A small protein meeting this site on 4a-hydroxytetrahydrobiopterin dehydratase from Flavobacteriales faces a mixed surface: a helix bearing both oily and charged side chains, next to a strand and loops rich in polar groups. It has to cover hydrophobic surface without leaving buried polar atoms short of partners. Every structure and every effect on binding described here comes from computation, with no experiment behind it.

The target sequence is MNTHGLNKSLKNLKYNWKIIDNKIQIKVEFKDFVTAFEFMQEISKECIRINHHPNWTNSYNKLKISLFTHDLQKITDLDFKLAKIIDHKLSEYKI

The starting binder, a 64-residue miniprotein, is MSDLEKAIDALERGDYKGFEEYGQRFLNTVTDYREVLEWLTRSLEILRAKGLDLNDEFTSNFPN

Here is the predicted structure of the unmutated complex.
């Protein structure tokens, strides 16, 4: 996917996703520790269903989510599919 | 003992720095993503049982 296609796909996302180090990434702050873990739990169920998983960085109520397709060594449509799922769940948590 | 089990053990003892450190190591190295769901589920059970609001007590800079 070229730079034009990446920018177009980013515009289709609701939240502030950025391209950093050739990965799509978002940072989120939740109300509390439990809420962040509940969010991660719900997303992890979806990740298992679609067989695609993010890189997580977590510090209590703060979460950095980084998406990349390691098998192909690039950002793919599957990364954006997972980003859309994450966007939808974020809207349910009133972020 | 696995990083998952080390993280859970730390959380049970109230060693929240250890929980974060072993938890992140686990997340960085996990290959079976059903273990991520297990780790989250077990951690939530412990956090809810403790009845703690950990946000104010353990605020730290988010890693870059």
């Amino acid at each position: 996917m070229n730079t034009h296609g990446l920018n177009k796909s980013l515009k289709n996302l609701k939240y502030n996703w950025k391209i950093i180090d050739n990965k799509i990434q978002i940072k989120v702050e939740f109300k509390d520790f439990v809420t962040a873990f509940e969010f991660m739990q719900e997303i992890s169920k979806e990740c298992i269903r679609i067989n695609h998983h993010p890189n997580w960085t977590n510090s209590y109520n703060k979460l950095k989510i980084s998406l990349f397709t390691h098998d192909l060594q690039k950002i793919t449509d599957l990364d954006f599919k997972l980003a859309k799922i994450i966007d939808h769940k974020l809207s349910e948590y009133k972020i | 003992m696995s990083d998952l089990e080390k993280a859970i053990d730390a959380l049970e003892r109230g060693d929240y720095k250890g929980f974060e450190e072993y938890g992140q190591r686990f997340l960085n190295t996990v290959t079976d993503y059903r273990e991520v769901l297990e780790w989250l589920t077990r951690s939530l059970e412990i956090l809810r049982a403790k009845g703690l609001d950990l946000n104010d007590e353990f605020t730290s800079n988010f890693p870059n």

Does Asn28Tyr make the predicted binder–target association less stable? Yes, it becomes less stable. Asn28, in the binder's second helix, only grazes target Asn55 and Trp56, and tyrosine finds no lasting contact. The binder shifts, its Phe62 reaching target Tyr60 while its Leu54 leaves target Phe33. The ring may be hard to accommodate here. The starting sequence remains the best design so far.

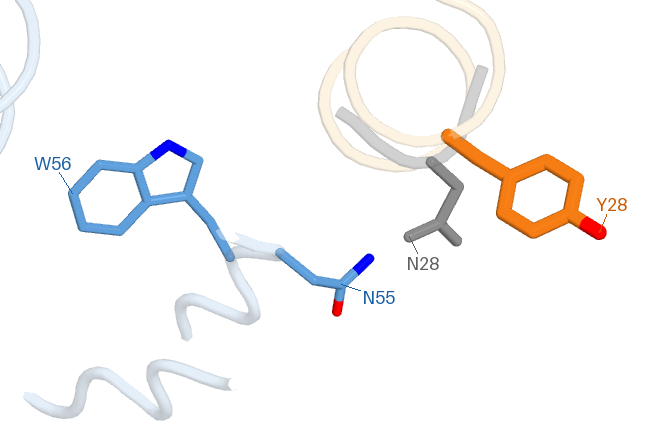
Asn28Tyr is shown beside target Asn55 and Trp56, with the old side chain gray, the new one orange and target residues blue. Dashes in these pictures mark polar contacts in a single prediction; the text counts only contacts that most of the models share.

Would Tyr33Glu/Asn55Pro be a step backward for this binder? No, the prediction is more like standing still. In the third helix, glutamate rests against target His53 as tyrosine did. Loop position 55 trades a faint touch on target Lys31 and Asp32 for one on Tyr60, and binder Thr59 meets target Ser59. The pair is tolerated but not kept.

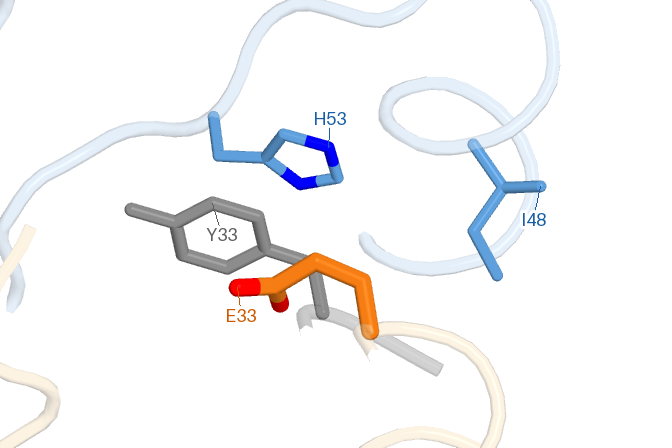
Tyr33Glu is shown with target Ile48 and His53.

Would you expect Asn28Gly to destabilise the complex? Yes, it is likely destabilised. The light contact with target Asn55 and Trp56 disappears, and binder Leu54 again leaves target Phe33. Since both a larger and a smaller residue do worse, asparagine may help seat the binder more than its sparse contacts suggest. It stays.

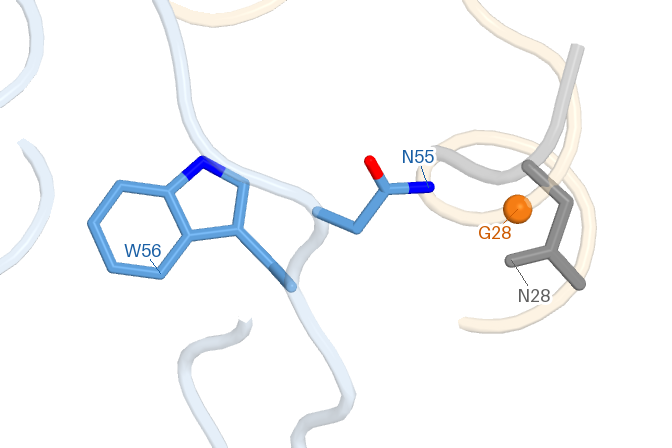
Asn28Gly is shown with target Asn55 and Trp56.

What does Leu37Gln do to the predicted strength of the complex? Nothing notable. Leucine, in the binder's third helix, lies against target Ser44, Lys45 and Ile48; glutamine instead hydrogen-bonds to the backbone of target Gln41. Binder Tyr33 also gains contact with target Ser44 and Cys47 and a hydrogen bond to Trp56. These gains plausibly offset the lost packing, and leucine is retained.

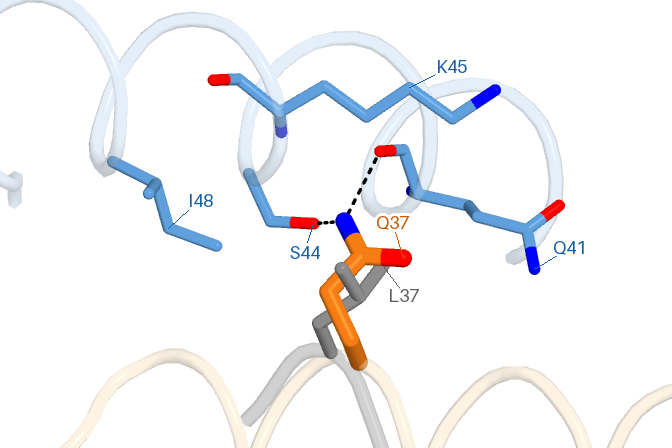
Leu37Gln is shown among target Gln41, Ser44, Lys45 and Ile48.

Does Glu20Ile/Arg34Leu make the modelled association less stable? Yes, much less stable. Glu20, in the second helix, brushes target Ser59 and Tyr60, whereas isoleucine holds no contact. Leucine at 34 meets target Ile48 just as arginine did. Two charges are removed and the binder moves, but these small contact changes do not explain so large a loss. Neither replacement is kept.

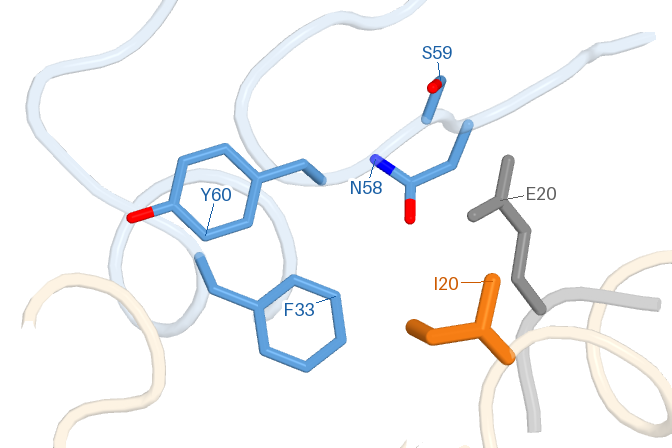
Glu20Ile is shown near target Phe33, Asn58, Ser59 and Tyr60.

Would Phe62Gly set this binder back? Yes, predicted binding worsens. Near the binder's C-terminus, the ring spreads over target Lys27, Thr57, Ser59, Lys62, Leu63 and Lys64. Glycine keeps none of this, and a new contact between binder Leu37 and target Gln41 apparently cannot compensate. Phenylalanine stays, its broad face probably helping to anchor the tail.

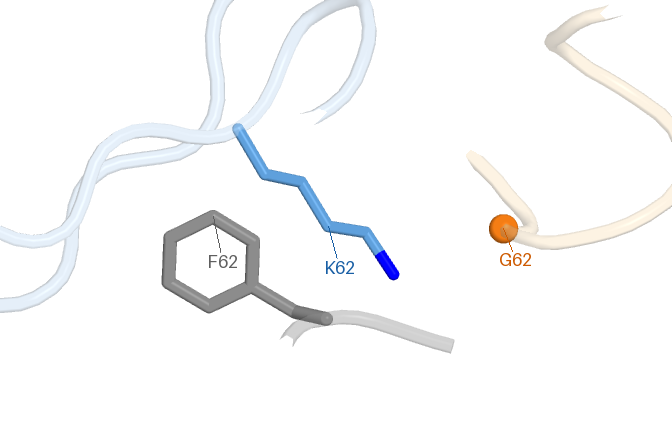
Phe62Gly is shown near target Lys62, with the old binder laid onto the new pose.

Would you expect Asp53Asn to destabilise the complex? No, stability likely stays the same. This loop aspartate just reaches target Asp32, so neutralising it could ease repulsion, but the encounter seems too marginal to matter. Asparagine has no regular partner, while binder Leu47 picks up target Phe37. The replacement is not adopted.

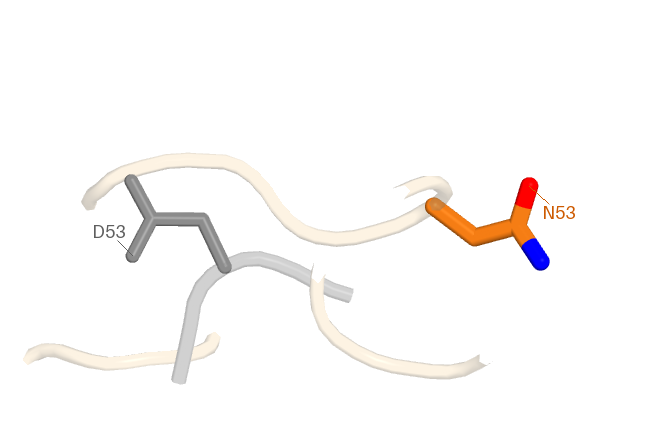
Asp53Asn is shown with the old binder laid onto the new pose and no target residue near enough to draw.

What does Ser43Val/Ser60Asn do to the modelled strength of the complex? It weakens it greatly. Valine keeps serine's contact with target Phe37, but asparagine in the binder's strand loses the hydrogen bond to target Ser59. Binder Tyr33 gains contacts with target Ser44, Cys47 and Trp56, to no avail. The lost bond or a branched side chain in the helix could be responsible, and both serines remain.

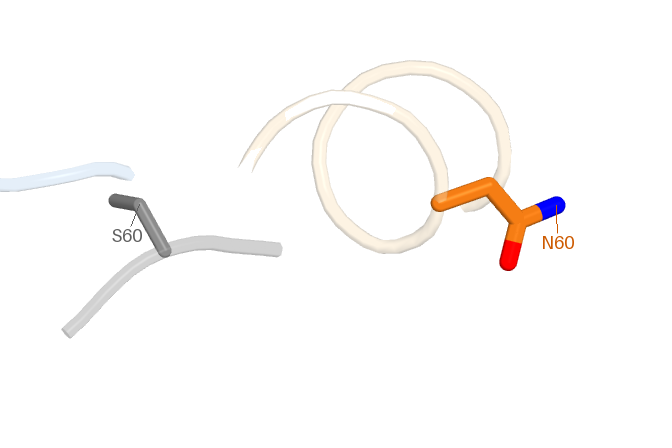
Ser60Asn is shown with the old binder laid onto the new pose and no target residue close enough to appear.

Does Leu44Lys make the predicted association less stable? Yes, far less stable. Leucine, in the third helix, nestles among target Val34, Phe37, Glu38 and Gln41. Lysine keeps Phe37 and hydrogen-bonds to Gln41, but lets go of the others and forms no salt bridge with Glu38. Binder Leu27 and Tyr33 gain some packing, yet an unpaired charge beside hydrophobic surface probably costs more. Leucine stays.

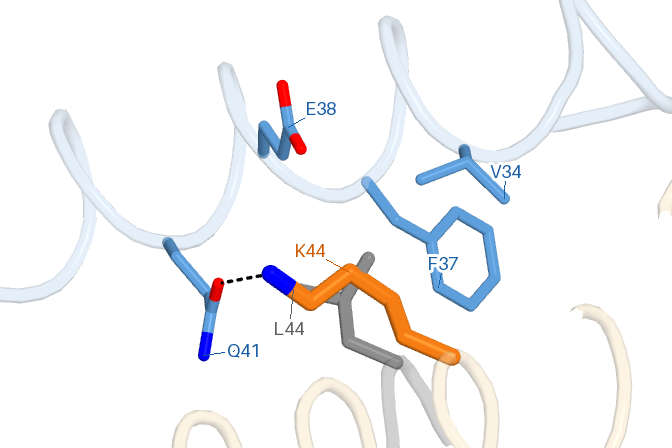
Leu44Lys is shown among target Val34, Phe37, Glu38 and Gln41.

Would Leu37Phe/Leu44Met be a step backward? Yes, predicted binding worsens sharply. Phenylalanine lies on target Gln41 and Lys45, giving up Ser44 and Ile48. Methionine retains target Phe37, Glu38 and Gln41 but loses Val34, and binder Leu54 slips off target Phe33. Both newcomers are hydrophobic, so shape may be the trouble, though neither can be blamed alone. The pair is dropped.

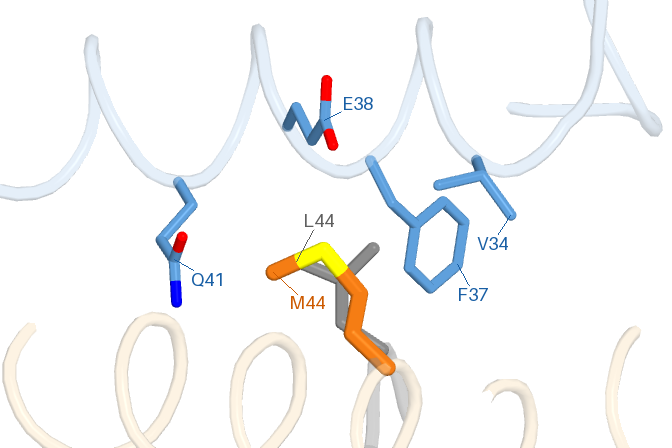
Leu44Met is shown with target Val34, Phe37, Glu38 and Gln41.

Would you expect Glu20Tyr/Leu47Ile to destabilise the complex? Yes, it is likely destabilised. Tyrosine settles against target Tyr60, which glutamate only skimmed. However, position 47 in the third helix gives up target Phe33 for a glancing touch on Val34, and the binder repositions. Uncovering Phe33 may outweigh the new ring contact. Both replacements are discarded.

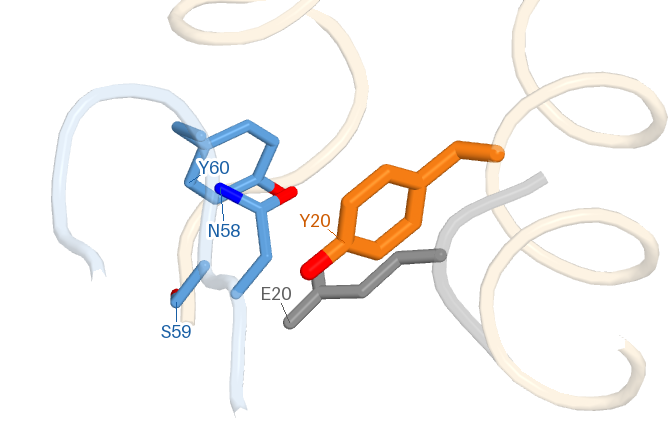
Glu20Tyr is shown beside target Asn58, Ser59 and Tyr60.

What does Leu27Glu/Tyr33Ser do to the predicted strength of the complex? It weakens it severely. Leu27, in the second helix, covers target Trp56; glutamate instead hydrogen-bonds to the backbone of target Asn58. Serine at 33 touches target Ile48 and hydrogen-bonds to His53. The binder shifts and its Leu54 loses target Phe33. New hydrogen bonds seem poor payment for lost hydrophobic cover, and the pair is set aside.

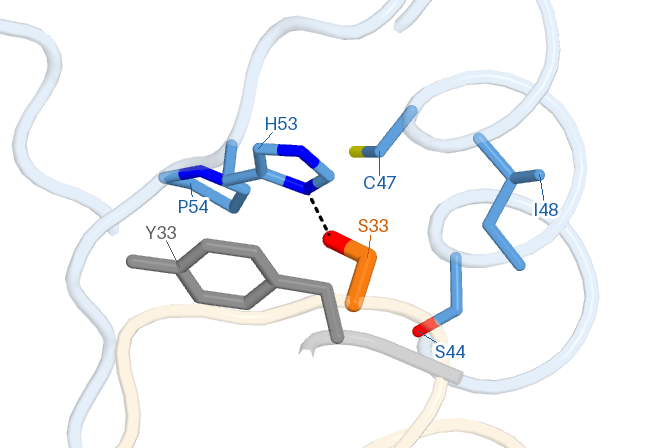
Tyr33Ser is shown with target Ser44, Cys47, Ile48, His53 and Pro54.

Does Ser43Asp/Pro63Lys make the computed association less stable? Yes, by a wide margin. Aspartate takes serine's place against target Phe37, while lysine in the tail loses proline's slight contact with target Lys27 and Ser59. As the binder moves, its Tyr33 gains packing and its Leu54 leaves target Phe33. A carboxylate against an aromatic ring is a plausible but unisolated cause. The starting sequence is still the best design so far.

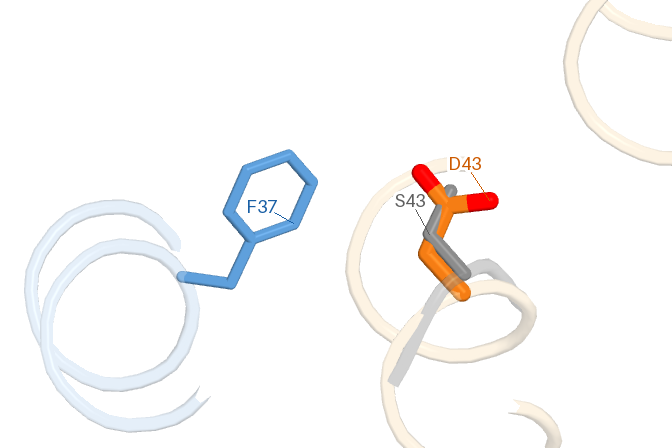
Ser43Asp is shown against target Phe37.

Would Leu40Phe/Pro63Asn be a step backward? No, it is a predicted step forward. In the third helix, phenylalanine keeps leucine's contacts with target Phe37, Met40 and Gln41 and extends to Trp56. Asn63 only brushes target Asn55. Binder Asp53 gains a hydrogen bond to the backbone of target Phe33 and contact with Tyr60, and binder Thr59 meets target Ser59. The ring may fill the space better, though removing proline could also free the tail. Both replacements enter the best design so far.

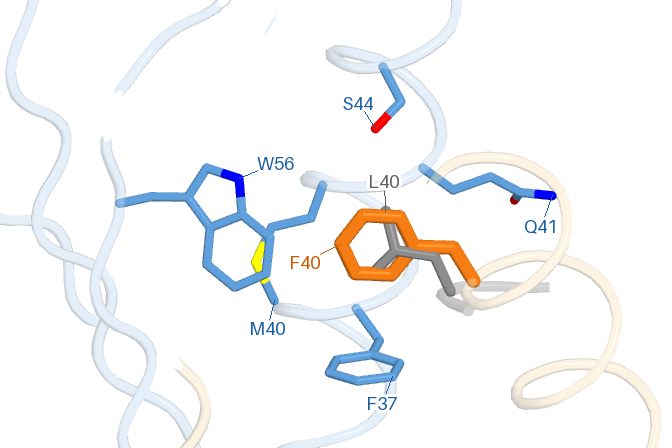
Leu40Phe is shown among target Phe37, Met40, Gln41, Ser44 and Trp56.

Would you expect Asp56Val to destabilise the complex? No, it is likely stabilised. In the loop before the binder's strand, aspartate leans on target Tyr60; valine covers target Phe33 and forms a backbone hydrogen bond with Tyr60. Binder Phe58 moves its packing from target Phe33 to Trp56 and its backbone bond from Tyr60 to Asn58. Binder Glu57 gains target Ser59, while Leu47 loses target Val34. Valine suits both an oily patch and an extended backbone, which may favor this new strand register. It is carried forward.

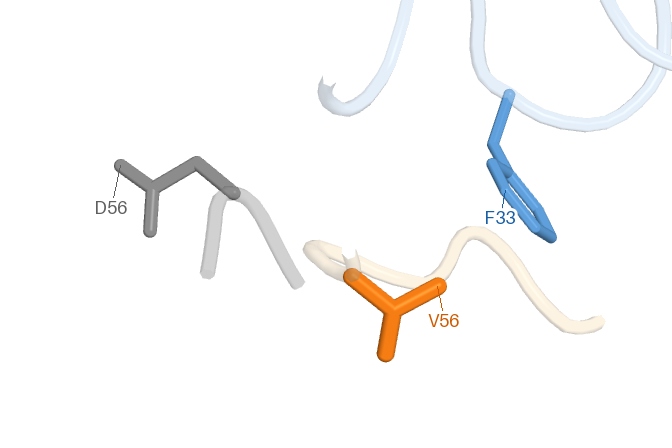
Asp56Val is shown with target Phe33, the old binder laid onto the new pose.

What does Arg34Glu do to the modelled strength of the complex? Nothing of note. Both side chains rest on target Ile48, presumably through their carbon stems, so the sign of the charge seems unimportant here. The best design so far keeps arginine.

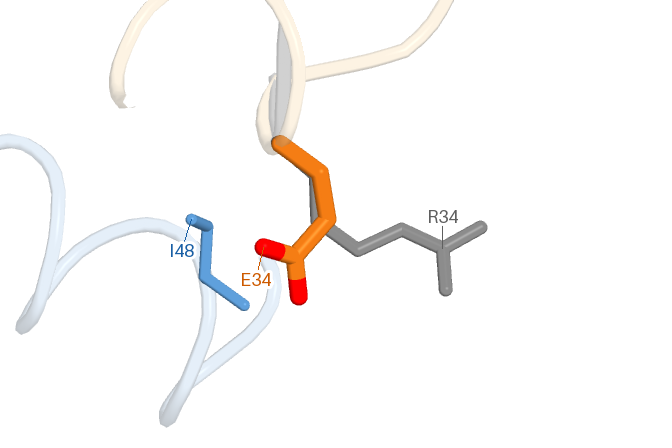
Arg34Glu is shown beside target Ile48.

Does Arg48Tyr make the predicted association less stable? No, stability is about the same. Arginine, in the third helix, touches target Glu38 and forms a salt bridge with it. Tyrosine substitutes a hydrogen bond and adds packing on target Val34, which binder Leu47 also regains. The exchange appears even, and arginine stays.

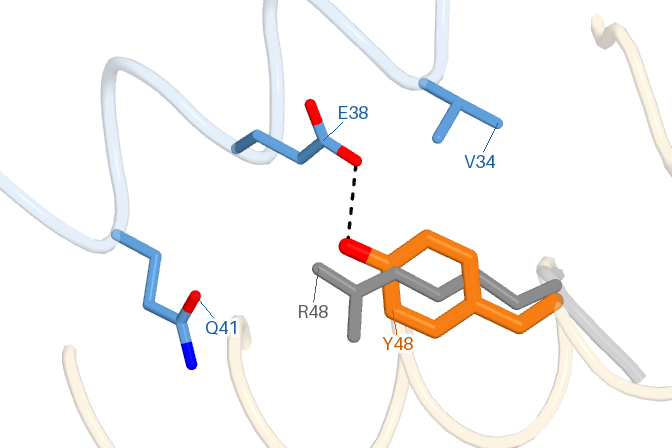
Arg48Tyr is shown with target Val34, Glu38 and Gln41.

Would Phe62Tyr set the binder back? No, predicted binding hardly moves. By now binder Phe62 lies on target His53, with its backbone hydrogen-bonded to target Asn55, and tyrosine preserves both interactions. Binder Tyr33 loses target Ser44, Cys47 and Ile48 without evident cost. Either ring seems to serve, and phenylalanine remains.

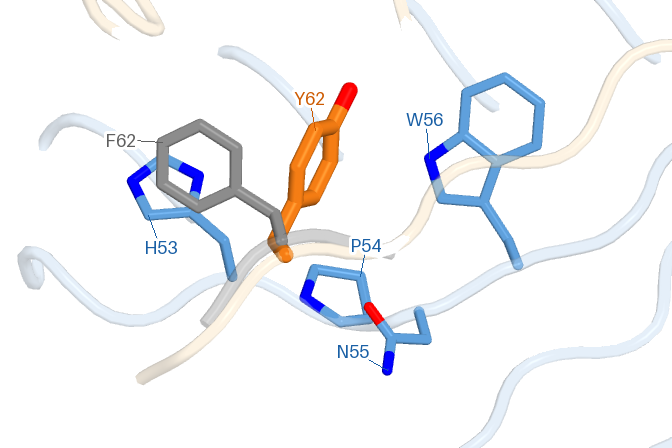
Phe62Tyr is shown with target His53, Pro54, Asn55 and Trp56.

Would you expect Leu44Ser to destabilise the complex? No, stability is likely unchanged. Leucine presses on target Phe37, Glu38 and Gln41, which serine hardly reaches, but binder Phe19 gains target Phe33, and binder Leu37 and Thr41 close on target Gln41. The earlier loss with lysine may therefore reflect its charge or length more than a need for leucine, although the surrounding design has changed. Serine is not adopted.

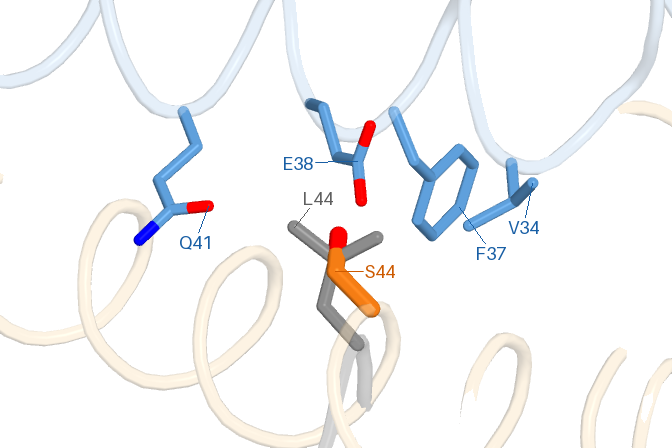
Leu44Ser is shown with target Val34, Phe37, Glu38 and Gln41.

The best design overall carries Leu40Phe/Asp56Val/Pro63Asn. It is predicted to bind far better than the start, with a confidently modelled interface, and its sequence is MSDLEKAIDALERGDYKGFEEYGQRFLNTVTDYREVLEWFTRSLEILRAKGLDLNVEFTSNFNN

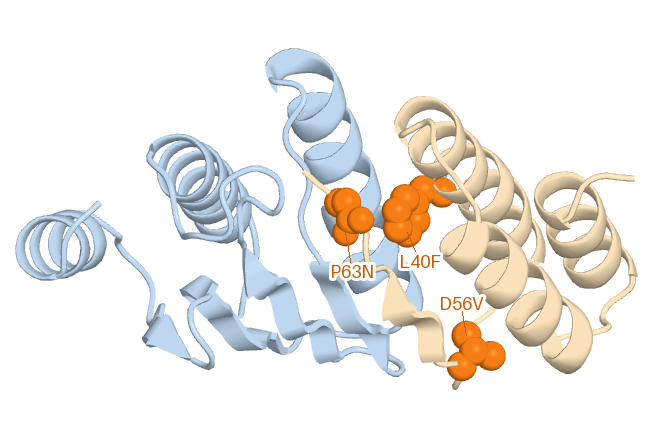
The final complex is shown with the target pale blue, the binder pale orange and side chains that differ from the start as orange spheres.

The predictions favor hydrophobic cover for the target's Phe33, Phe37 and Trp56. Binder Phe40 spans Phe37 and Trp56, aided by Leu27 on Trp56, Phe19 and Trp39 on Phe37, and Phe58 on both, while Leu47, Leu54 and Val56 gather on Phe33. Of the retained replacements, only Val56 shows its benefit alone. The favored binder also pairs its backbone with the target's through positions 56, 58 and 60, keeps an aromatic ring at 62, and lays its tail along the target's loops, where Asn64 hydrogen-bonds to His53, Phe68, His70 and Asp71.

There is latitude at binder position 34, which accepts either charge, at 37, which accepts leucine or glutamine, and at 48, where arginine or tyrosine can engage target Glu38. The predictions argue against lysine at 44, glycine at 62, and tyrosine or glycine in place of Asn28. Less certainly, since the evidence comes from paired replacements, they favor keeping Glu20 and the serines at 43 and 60, and avoiding acidic side chains against the target's Phe37 and Trp56.